Engineer: The target is a uracil-DNA glycosylase-like domain-containing protein: MRVGDRVRCVDFPCVDVNKEAYIIPNIILDPQAIRAMVVSEAAPQKASDNYYSGGSSLFEETTVQAFRDAGLDVRTLGELVERGFYFTTAVKCGKVGYGVGSDSIRACSRLLEEEFKLFPQLKVVMLMGDVAIKAFNDLVRSRGGKRVIPAGSTYKIRGTPYYYGGIRTFPSYLQAGPSFLIEKSKRRMIGEDIREALRILDVKD

The starting nanobody, numbered sequentially along its chain, is: DVQLVESGGGLVQPGGSLRLSCAASESPQSEDFMAWYRQGPGEQRELVAVIIIWDAFAYADSVKGRFTISRDNAKNMVYLLMSNLRPEDTAVYYCNREFKAPWGQGTQVTVSS

Co-folded model of the target and the binder:
Amino acid sequence: MRVGDRVRCVDFPCVDVNKEAYIIPNIILDPQAIRAMVVSEAAPQKASDNYYSGGSSLFEETTVQAFRDAGLDVRTLGELVERGFYFTTAVKCGKVGYGVGSDSIRACSRLLEEEFKLFPQLKVVMLMGDVAIKAFNDLVRSRGGKRVIPAGSTYKIRGTPYYYGGIRTFPSYLQAGPSFLIEKSKRRMIGEDIREALRILDVKD
Amino acid sequence: DVQLVESGGGLVQPGGSLRLSCAASESPQSEDFMAWYRQGPGEQRELVAVIIIWDAFAYADSVKGRFTISRDNAKNMVYLLMSNLRPEDTAVYYCNREFKAPWGQGTQVTVSS
């Protein structure tokens, strides 16, 4: 199954994003094999930095390293997909400045919901940064539920297990891009959170 | 392939300031990340500042509030303004494009009383 055949933005309603950086994950996968969904914040400014861009993209390199920090001996994003991990951004367009506005996050959470519905075997969702956390809470609300991740700093709330139905959800920090390279304390905490996800999923070398 | 030449290092007293410069052989794309790394004696190279387009993107905690990264695309230059320097800032400083090879020769900064 190709994800881009099932998920696309139709009306491009957002006003505070770089729409020229719009991208849907370019991947063919078995939706029954996906057990974890890892959500980062926004599309990169350069399409060649995104997930699934032929190997040596910035998002792939930092993500693979985050899983290696957690103790998994993997070399490529493709190996993680084979282990049942799907990688995406909460916002499918690029940032214009430092952040993305609440209305744009909510609007784009409709696409995240379409991705979420592709994977009937999900056991884990990892929310890598505040944009991803908000997008997932918006997704849950649009499905008639109450928010899953409470308000508060990620440092204070990340230690508590949260669930959406039977799906364990992790509020964590951004693993994709330069933030991972420069924020050493957050990098360590990302590794802790991924290690717990690997344990829950019983993923071994 | 873009060649990067660092300059502006030197010996400075604690509390002093320096401005490092990075000359690129070709104009970097505005979407390229440009960065400064440093490597102290016996240490691994560490990332200290990152810039994209015209805005500083991030700083290492150890340099926040003291270092400022900037770029001048018309001159193919990236700068690191270092103020309130400390002995632990002593290192070879490297300019970098896109967080990967090639690396320049670097410029030595020594902070000593």
């Amino acid at each position: 199954m190709r994800v881009g055949d099932r998920v696309r933005c139709v009306d491009f309603p957002c006003v505070d994003v770089n729409k020229e950086a719009y991208i849907i994950p370019n991947i063919i996968l078995d939706p029954q094999a996906i057990r974890a969904m890892v959500v980062s914040e926004a599309a990169p400014q350069k399409a060649s930095d995104n997930y699934y861009s032929g190997g040596s993209s910035l998002f792939e390199e930092t993500t693979v390293q985050a899983f290696r920090d957690a103790g998994l001996d993997v070399r490529t994003l493709g190996e993680l997909v084979e282990r049942g991990f799907y990688f995406t951004t909460a916002v499918k367009c690029g940032k214009v400045g430092y952040g993305v506005g609440s209305d744009s996050i909510r609007a784009c959470s409709r696409l995240l919901e379409e991705e979420f519905k592709l994977f009937p075997q999900l056991k884990v969702v990892m929310l890598m940064g505040d944009v991803a956390i908000k997008a997932f809470n918006d997704l849950v609300r649009s499905r008639g539920g109450k928010r899953v991740i409470p308000a508060g700093s990620t440092y204070k709330i990340r230690g508590t297990p949260y669930y959406y139905g039977g799906i364990r959800t992790f509020p964590s920090y951004l693993q994709a891009g330069p933030s991972f390279l420069i924020e050493k304390s957050k990098r360590r905490m990302i590794g802790e959170d991924i290690r717990e996800a690997l344990r829950i999923l019983d993923v071994k070398d | 392939d873009v060649q990067l030449v660092e300059s502006g290092g030197g010996l400075v007293q604690p509390g002093g300031s320096l401005r490092l410069s990075c000359a690129a052989s070709e104009s970097p794309q505005s979407e390229d990340f440009m960065a400064w790394y440093r490597q102290g004696p016996g240490e691994q190279r560490e990332l200290v500042a990152v810039i994209i387009i015209w805005d500083a993107f991030a700083y290492a905690d150890s340099v926040k509030g003291r270092f400022t990264i900037s770029r001048d695309n018309a001159k193919n230059m990236v700068y690191l303004l270092m103020s309130n320097l400390r002995p632990e800032d002593t290192a070879v400083y490297y300019c970098n494009r896109e967080f990967k090879a090639p690396w320049g020769q670097g410029t030595q900064v020594t902070v000593s009383s």

Analyst: Every structure and binding outcome here is a computed prediction, with no measurement behind it.

Engineer: What do D32L and F33E in CDR1, with I52L in CDR2, do to the binder's affinity?

Analyst: They lower predicted affinity, so the starting design stays. Binder D32 forms a salt bridge with target K46, F33 rests against target L58 and P178, and I52 grazes target Q45. The mutant has no reliable pose. Losing a charge pair and putting a carboxylate against a nonpolar patch could both hurt, but their effects can't be separated.

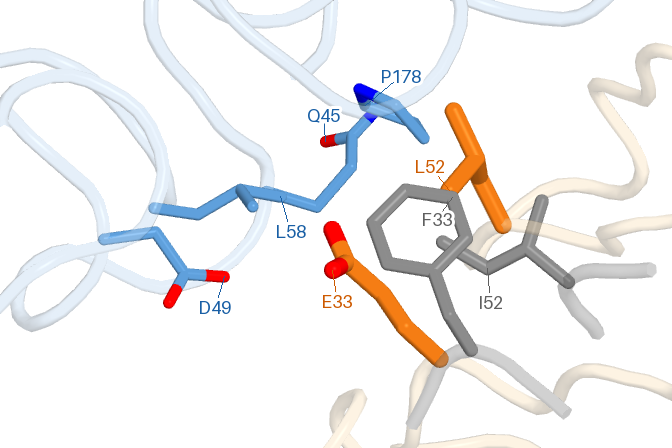
Binder F33E and I52L beside target Q45, D49, L58 and P178, with old side chains gray, new ones orange and target residues blue. In every panel, a dashed line is a polar contact in that particular model; the text counts only contacts that most of the models share.

Engineer: Tell me whether F57Y and Y59L in CDR2, with F99S in CDR3, improve affinity.

Analyst: No, predicted affinity drops. In the starting binder, F57 lies against target P178, Y59 brushes target I182, and F99 covers target L58, P178 and L181. The mutant can't be placed with confidence. A small, polar serine may leave that hydrophobic patch uncovered, though the other replacements could contribute.

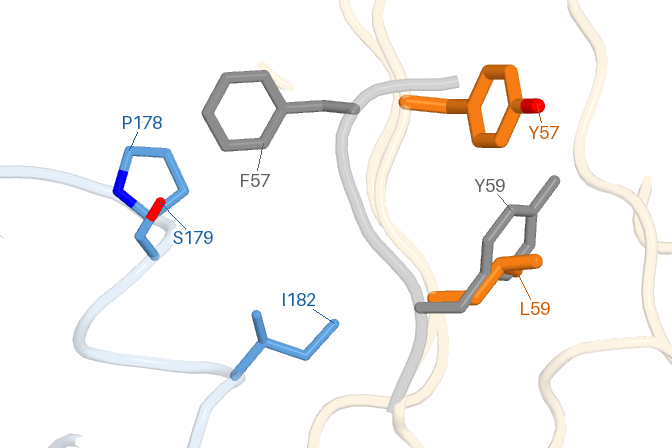
Binder F57Y and Y59L near target P178, S179 and I182.

Engineer: Would V50L and F57S, both in CDR2, make the binder better?

Analyst: Probably not; it looks worse than the start. Binder V50 only just reaches target P178 and I182, while F57 leans on that same proline. The new contacts are uncertain, so crowding by leucine and loss of the ring's contact are only possible explanations.

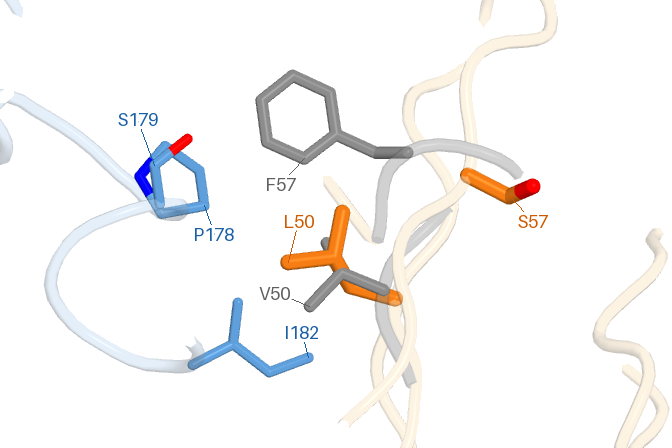
Binder V50L and F57S near target P178, S179 and I182.

Engineer: Do A58P and Y59D in CDR2, with E98R in CDR3, make it bind better?

Analyst: No, it is predicted to bind worse. Binder A58 contacts target I182, which Y59 skims. Binder E98 pairs with target K46, although it also sits near the like charge of target D49. No dependable pose emerges. Arginine might suit the aspartate but repel the lysine, and proline could strain the binder's backbone.

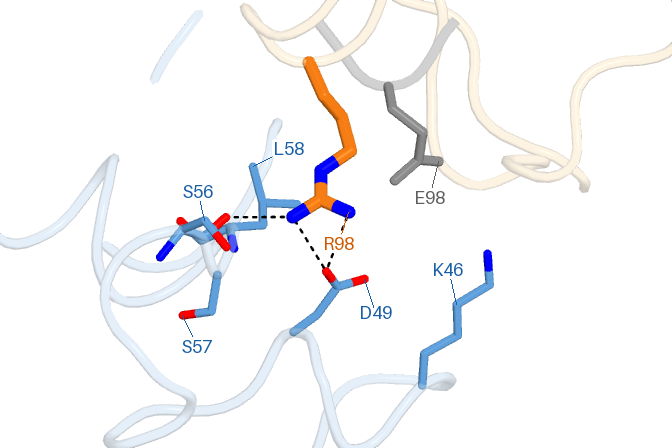
Binder E98R with target K46, D49 and L58.

Engineer: What does D32Y in CDR1, with I52P and F57L in CDR2, do to affinity?

Analyst: It lowers the computed affinity, and the start remains the best design so far. Tyrosine can't reproduce binder D32's salt bridge to target K46. The other replacements alter a faint contact with target Q45 and the packing against target P178. With the mutant's placement unresolved, the missing charge and a proline-distorted loop are both plausible causes.

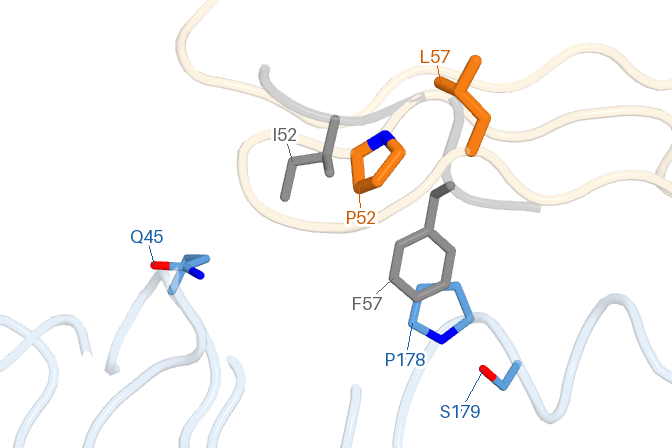
Binder F57L and I52P with target Q45, P178 and S179.

Engineer: Can you tell me whether F99Y alone, in CDR3, improves affinity?

Analyst: No, modelled affinity drops. The replacement adds just a hydroxyl to the ring that sits against target L58, P178 and L181, yet the mutant has no convincing pose. My inference is that this greasy patch offers the hydroxyl too little room or no hydrogen-bond partner.

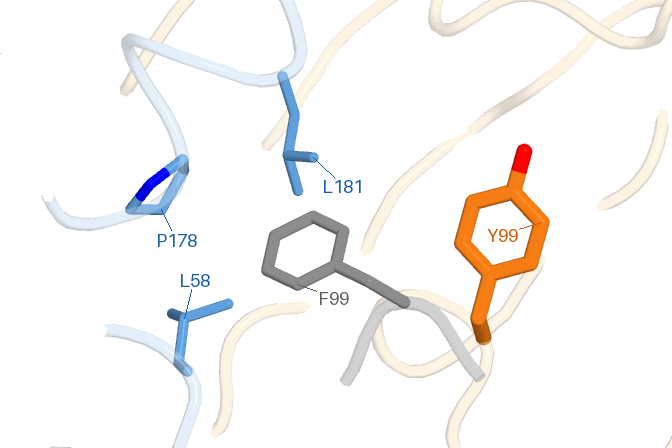
Binder F99Y with target L58, P178 and L181.

Engineer: Would P28I in CDR1 and A56N in CDR2 make the binder better?

Analyst: Probably not; it looks unchanged, and the mutant isn't kept. Binder position 28 makes no consistent contact with either side chain. N56 just reaches target K95 and G97, where alanine has no stable contact. Binder I52 gains packing on target P178 and I53 on target Q45, while F57 leaves that proline and D61 moves away from the like charge of target E183. These shifts may cancel out.

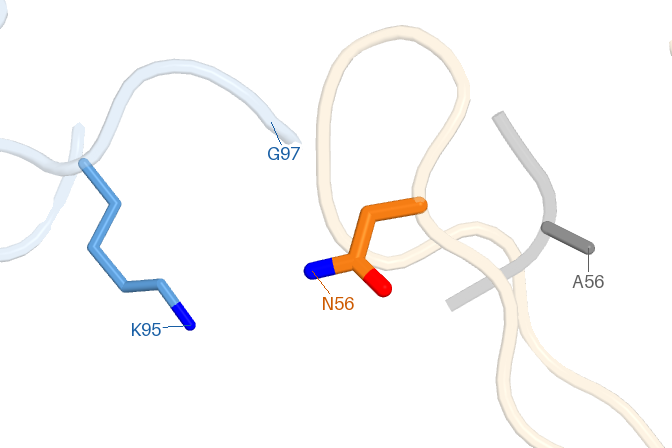
Binder A56N near target K95 and G97.

Engineer: Do E31K and F33Y in CDR1, together with A56N, make it bind better?

Analyst: Yes, predicted binding goes up, and this becomes the best design so far. Binder K31 keeps the contact with target K46 and adds Q45, while Y33 still covers target L58 and P178. Binder N56 now hydrogen-bonds to the backbone of target G97 and nestles against G97 and Y98. The shifts at binder I52, I53, F57 and D61 recur. The new hydrogen bond may help, but A56N also appears in the previous, neutral mutant, and no replacement can take sole credit.

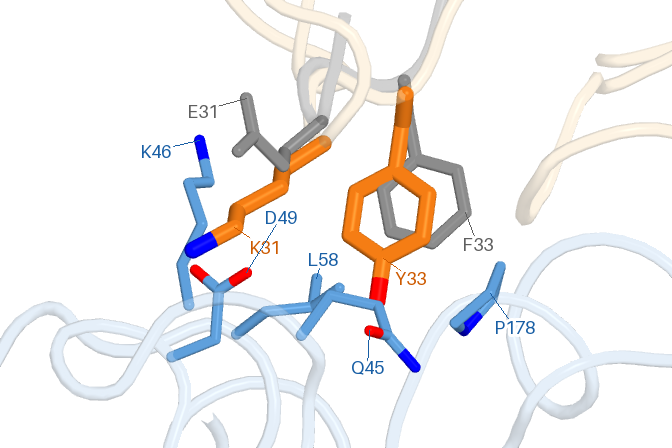
Binder F33Y and E31K with target Q45, K46, L58 and P178.

Engineer: On that design, what does A58L in CDR2 do to affinity?

Analyst: It raises predicted affinity greatly, and it is carried forward. The alanine contacts target I182, whereas the leucine rests on target P178. Binder W54 also gains packing against target N18, Q45 and V96, although I52 loses target P178 and N56 loses target Y98. The gain belongs to this one replacement, perhaps because a longer aliphatic side chain fits the proline's nonpolar ring and resettles CDR2.

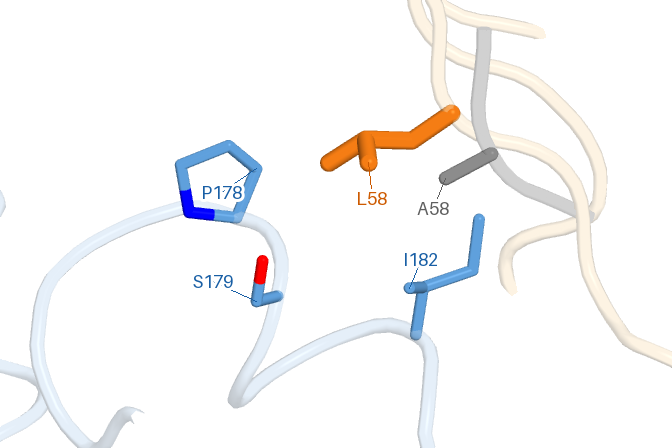
Binder A58L with target P178, S179 and I182.

Engineer: Tell me whether D32W in CDR1, with W54S and D55R in CDR2, improves affinity.

Analyst: No, predicted affinity drops sharply. In the best design so far, binder D32 pairs with target K46. Binder W54 lies across target N18, Q45 and V96 and shares a backbone hydrogen bond with target G97, which D55 grazes. The mutant has no trustworthy pose. Losing both acidic side chains and the tryptophan's packing may be too much together.

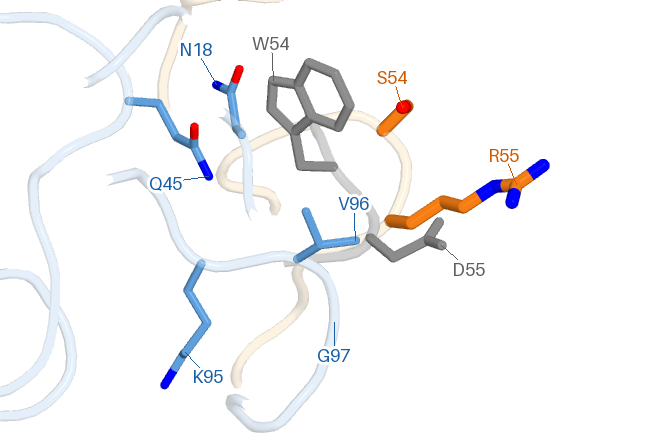
Binder W54S and D55R with target N18, Q45, K95, V96 and G97.

Engineer: Would F99L in CDR3 make the binder better?

Analyst: Probably not; it looks far worse. Phenylalanine spans target L58, P178 and L181, but leucine holds only target L58. Over in CDR2, binder W54 loses target N18 and its backbone bond to G97, and N56 loses a hydrogen bond to target Q45. Hydrophobicity alone seems insufficient here, and the broad, flat ring may help seat the whole binder.

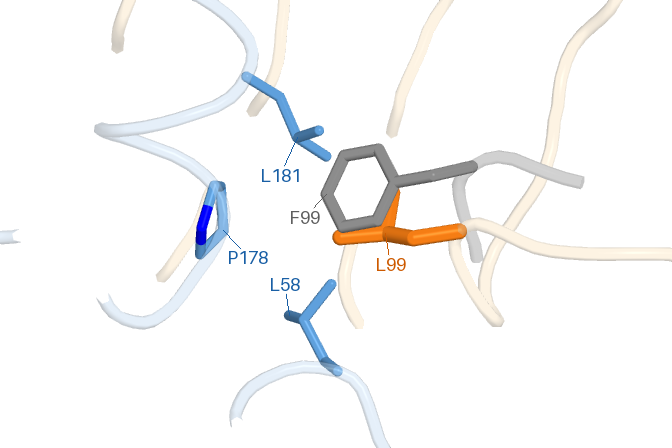
Binder F99L with target L58, P178 and L181.

Engineer: Do N56I, L58F and Y59F, all in the binder's CDR2, make it bind better?

Analyst: No, it is expected to bind much worse. Binder N56 hydrogen-bonds to target Q45 and the backbone of K95, which an isoleucine side chain cannot do. Phenylalanine may be too bulky where binder L58 meets target P178, while Y59 has only a glancing contact with target I182. The new pose is uncertain, so these remain inferences.

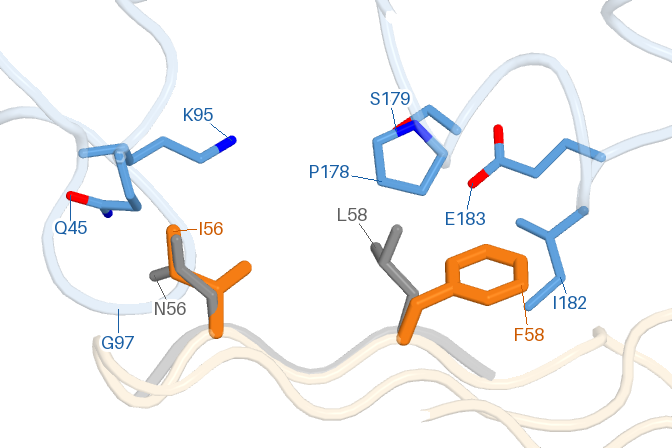
Binder L58F and N56I with target Q45, K95, G97, P178 and I182.

Engineer: What do W54R in CDR2 and E98L in CDR3 do to affinity?

Analyst: They lower computed affinity severely. Binder R54 merely brushes target V96, without the tryptophan's packing or the backbone bond to target G97. Binder L98 gives up the salt bridge with target K46 and settles on target L58, P178 and L181, while F99 trades target P178 for E61. Binder N56 also loses its bonds to target Q45 and K95. New packing by binder I52 and I53 apparently can't compensate.

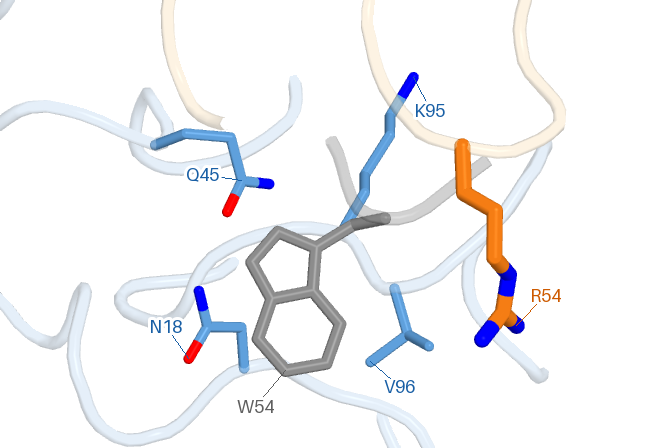
Binder W54R with target N18, Q45, K95 and V96.

Engineer: Can you tell me whether I52V and D55N in CDR2, with F99D in CDR3, improve affinity?

Analyst: No, predicted affinity falls steeply, so the A58L mutant remains the best design so far. There, binder I52 rests on target Q45, D55 skims target G97, and F99 covers target L58, P178 and L181. The new mutant can't be reliably positioned. Burying a charge on that patch is likely costly, in line with the other F99 replacements, though it isn't isolated here.

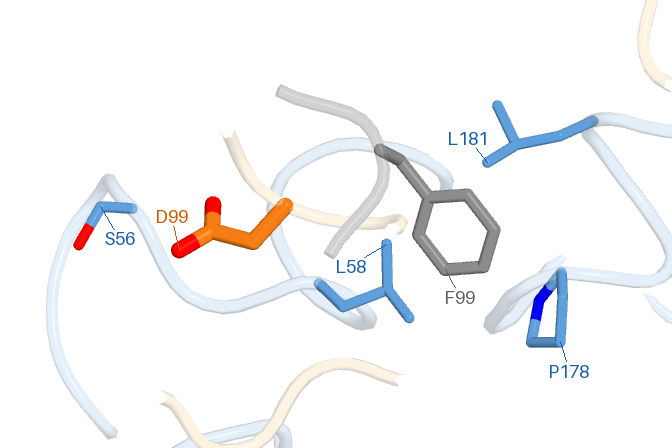
Binder F99D with target S56, L58, P178 and L181.

Engineer: Would W54L and F57P, both in CDR2, make the binder better?

Analyst: Probably, yes, and both are kept. Binder L54 retains target N18 and the backbone bond to G97, but gives up Q45 and V96. Binder P57 lightly touches target Y98, whereas F57 has no consistent contact by this stage. Binder D55 gains a salt bridge with target K95. Binder N56 exchanges its bonds to target Q45 and the K95 backbone for one to the K95 side chain, and presses against G97. The pair may reshape the loop to favor these polar contacts, but their separate roles are unknown.

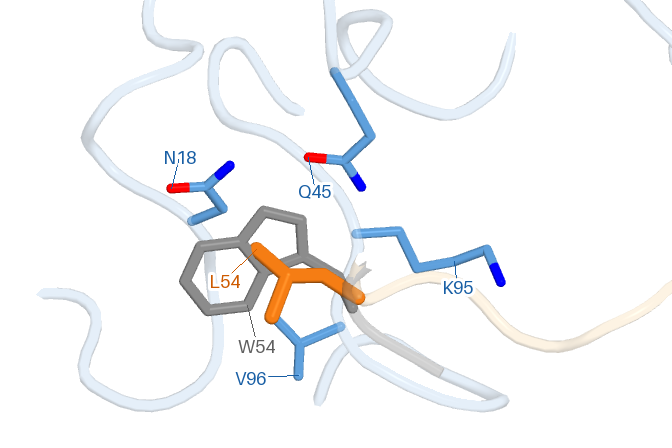
Binder W54L with target N18, Q45, K95 and V96.

Engineer: Which design is best overall?

Analyst: The one carrying E31K, F33Y, W54L, A56N, F57P and A58L, predicted to bind far better than the start: DVQLVESGGGLVQPGGSLRLSCAASESPQSKDYMAWYRQGPGEQRELVAVIIILDNPLYADSVKGRFTISRDNAKNMVYLLMSNLRPEDTAVYYCNREFKAPWGQGTQVTVSS

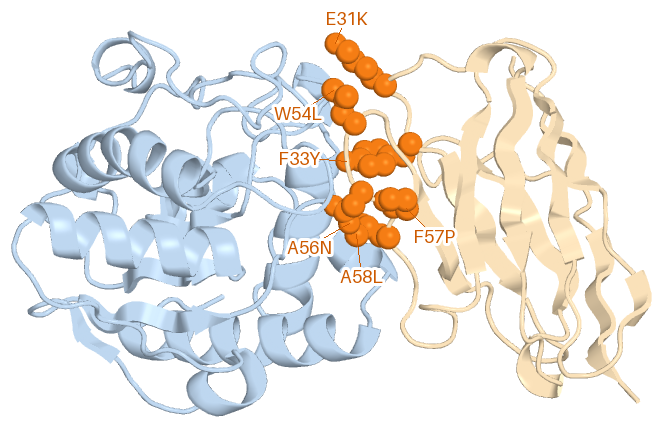
The whole final complex, with the target pale blue, the binder pale orange and side chains that differ from the start as orange spheres.

Engineer: What does this target want from a binder?

Analyst: The predictions favor hydrophobic cover over target L58, P178, L181 and I182. The clearest evidence is for phenylalanine at binder position 99 and leucine rather than alanine at binder position 58. Binder Y33, V50 and framework L47 complete that surface.

They also favor acidic partners for the target's lysines: binder D32 and E98 for target K46, and binder D55 for target K95. Binder L54 and N56 make backbone hydrogen bonds to target G97, with a nonpolar side chain packing at 54 and a hydrogen-bonding one at 56. These preferences are less certain, because they come from combined replacements.

The predictions argue against tyrosine or leucine at binder position 99 and, more tentatively, against small polar or charged residues there, a charge at 33, or removing the acids that face those lysines.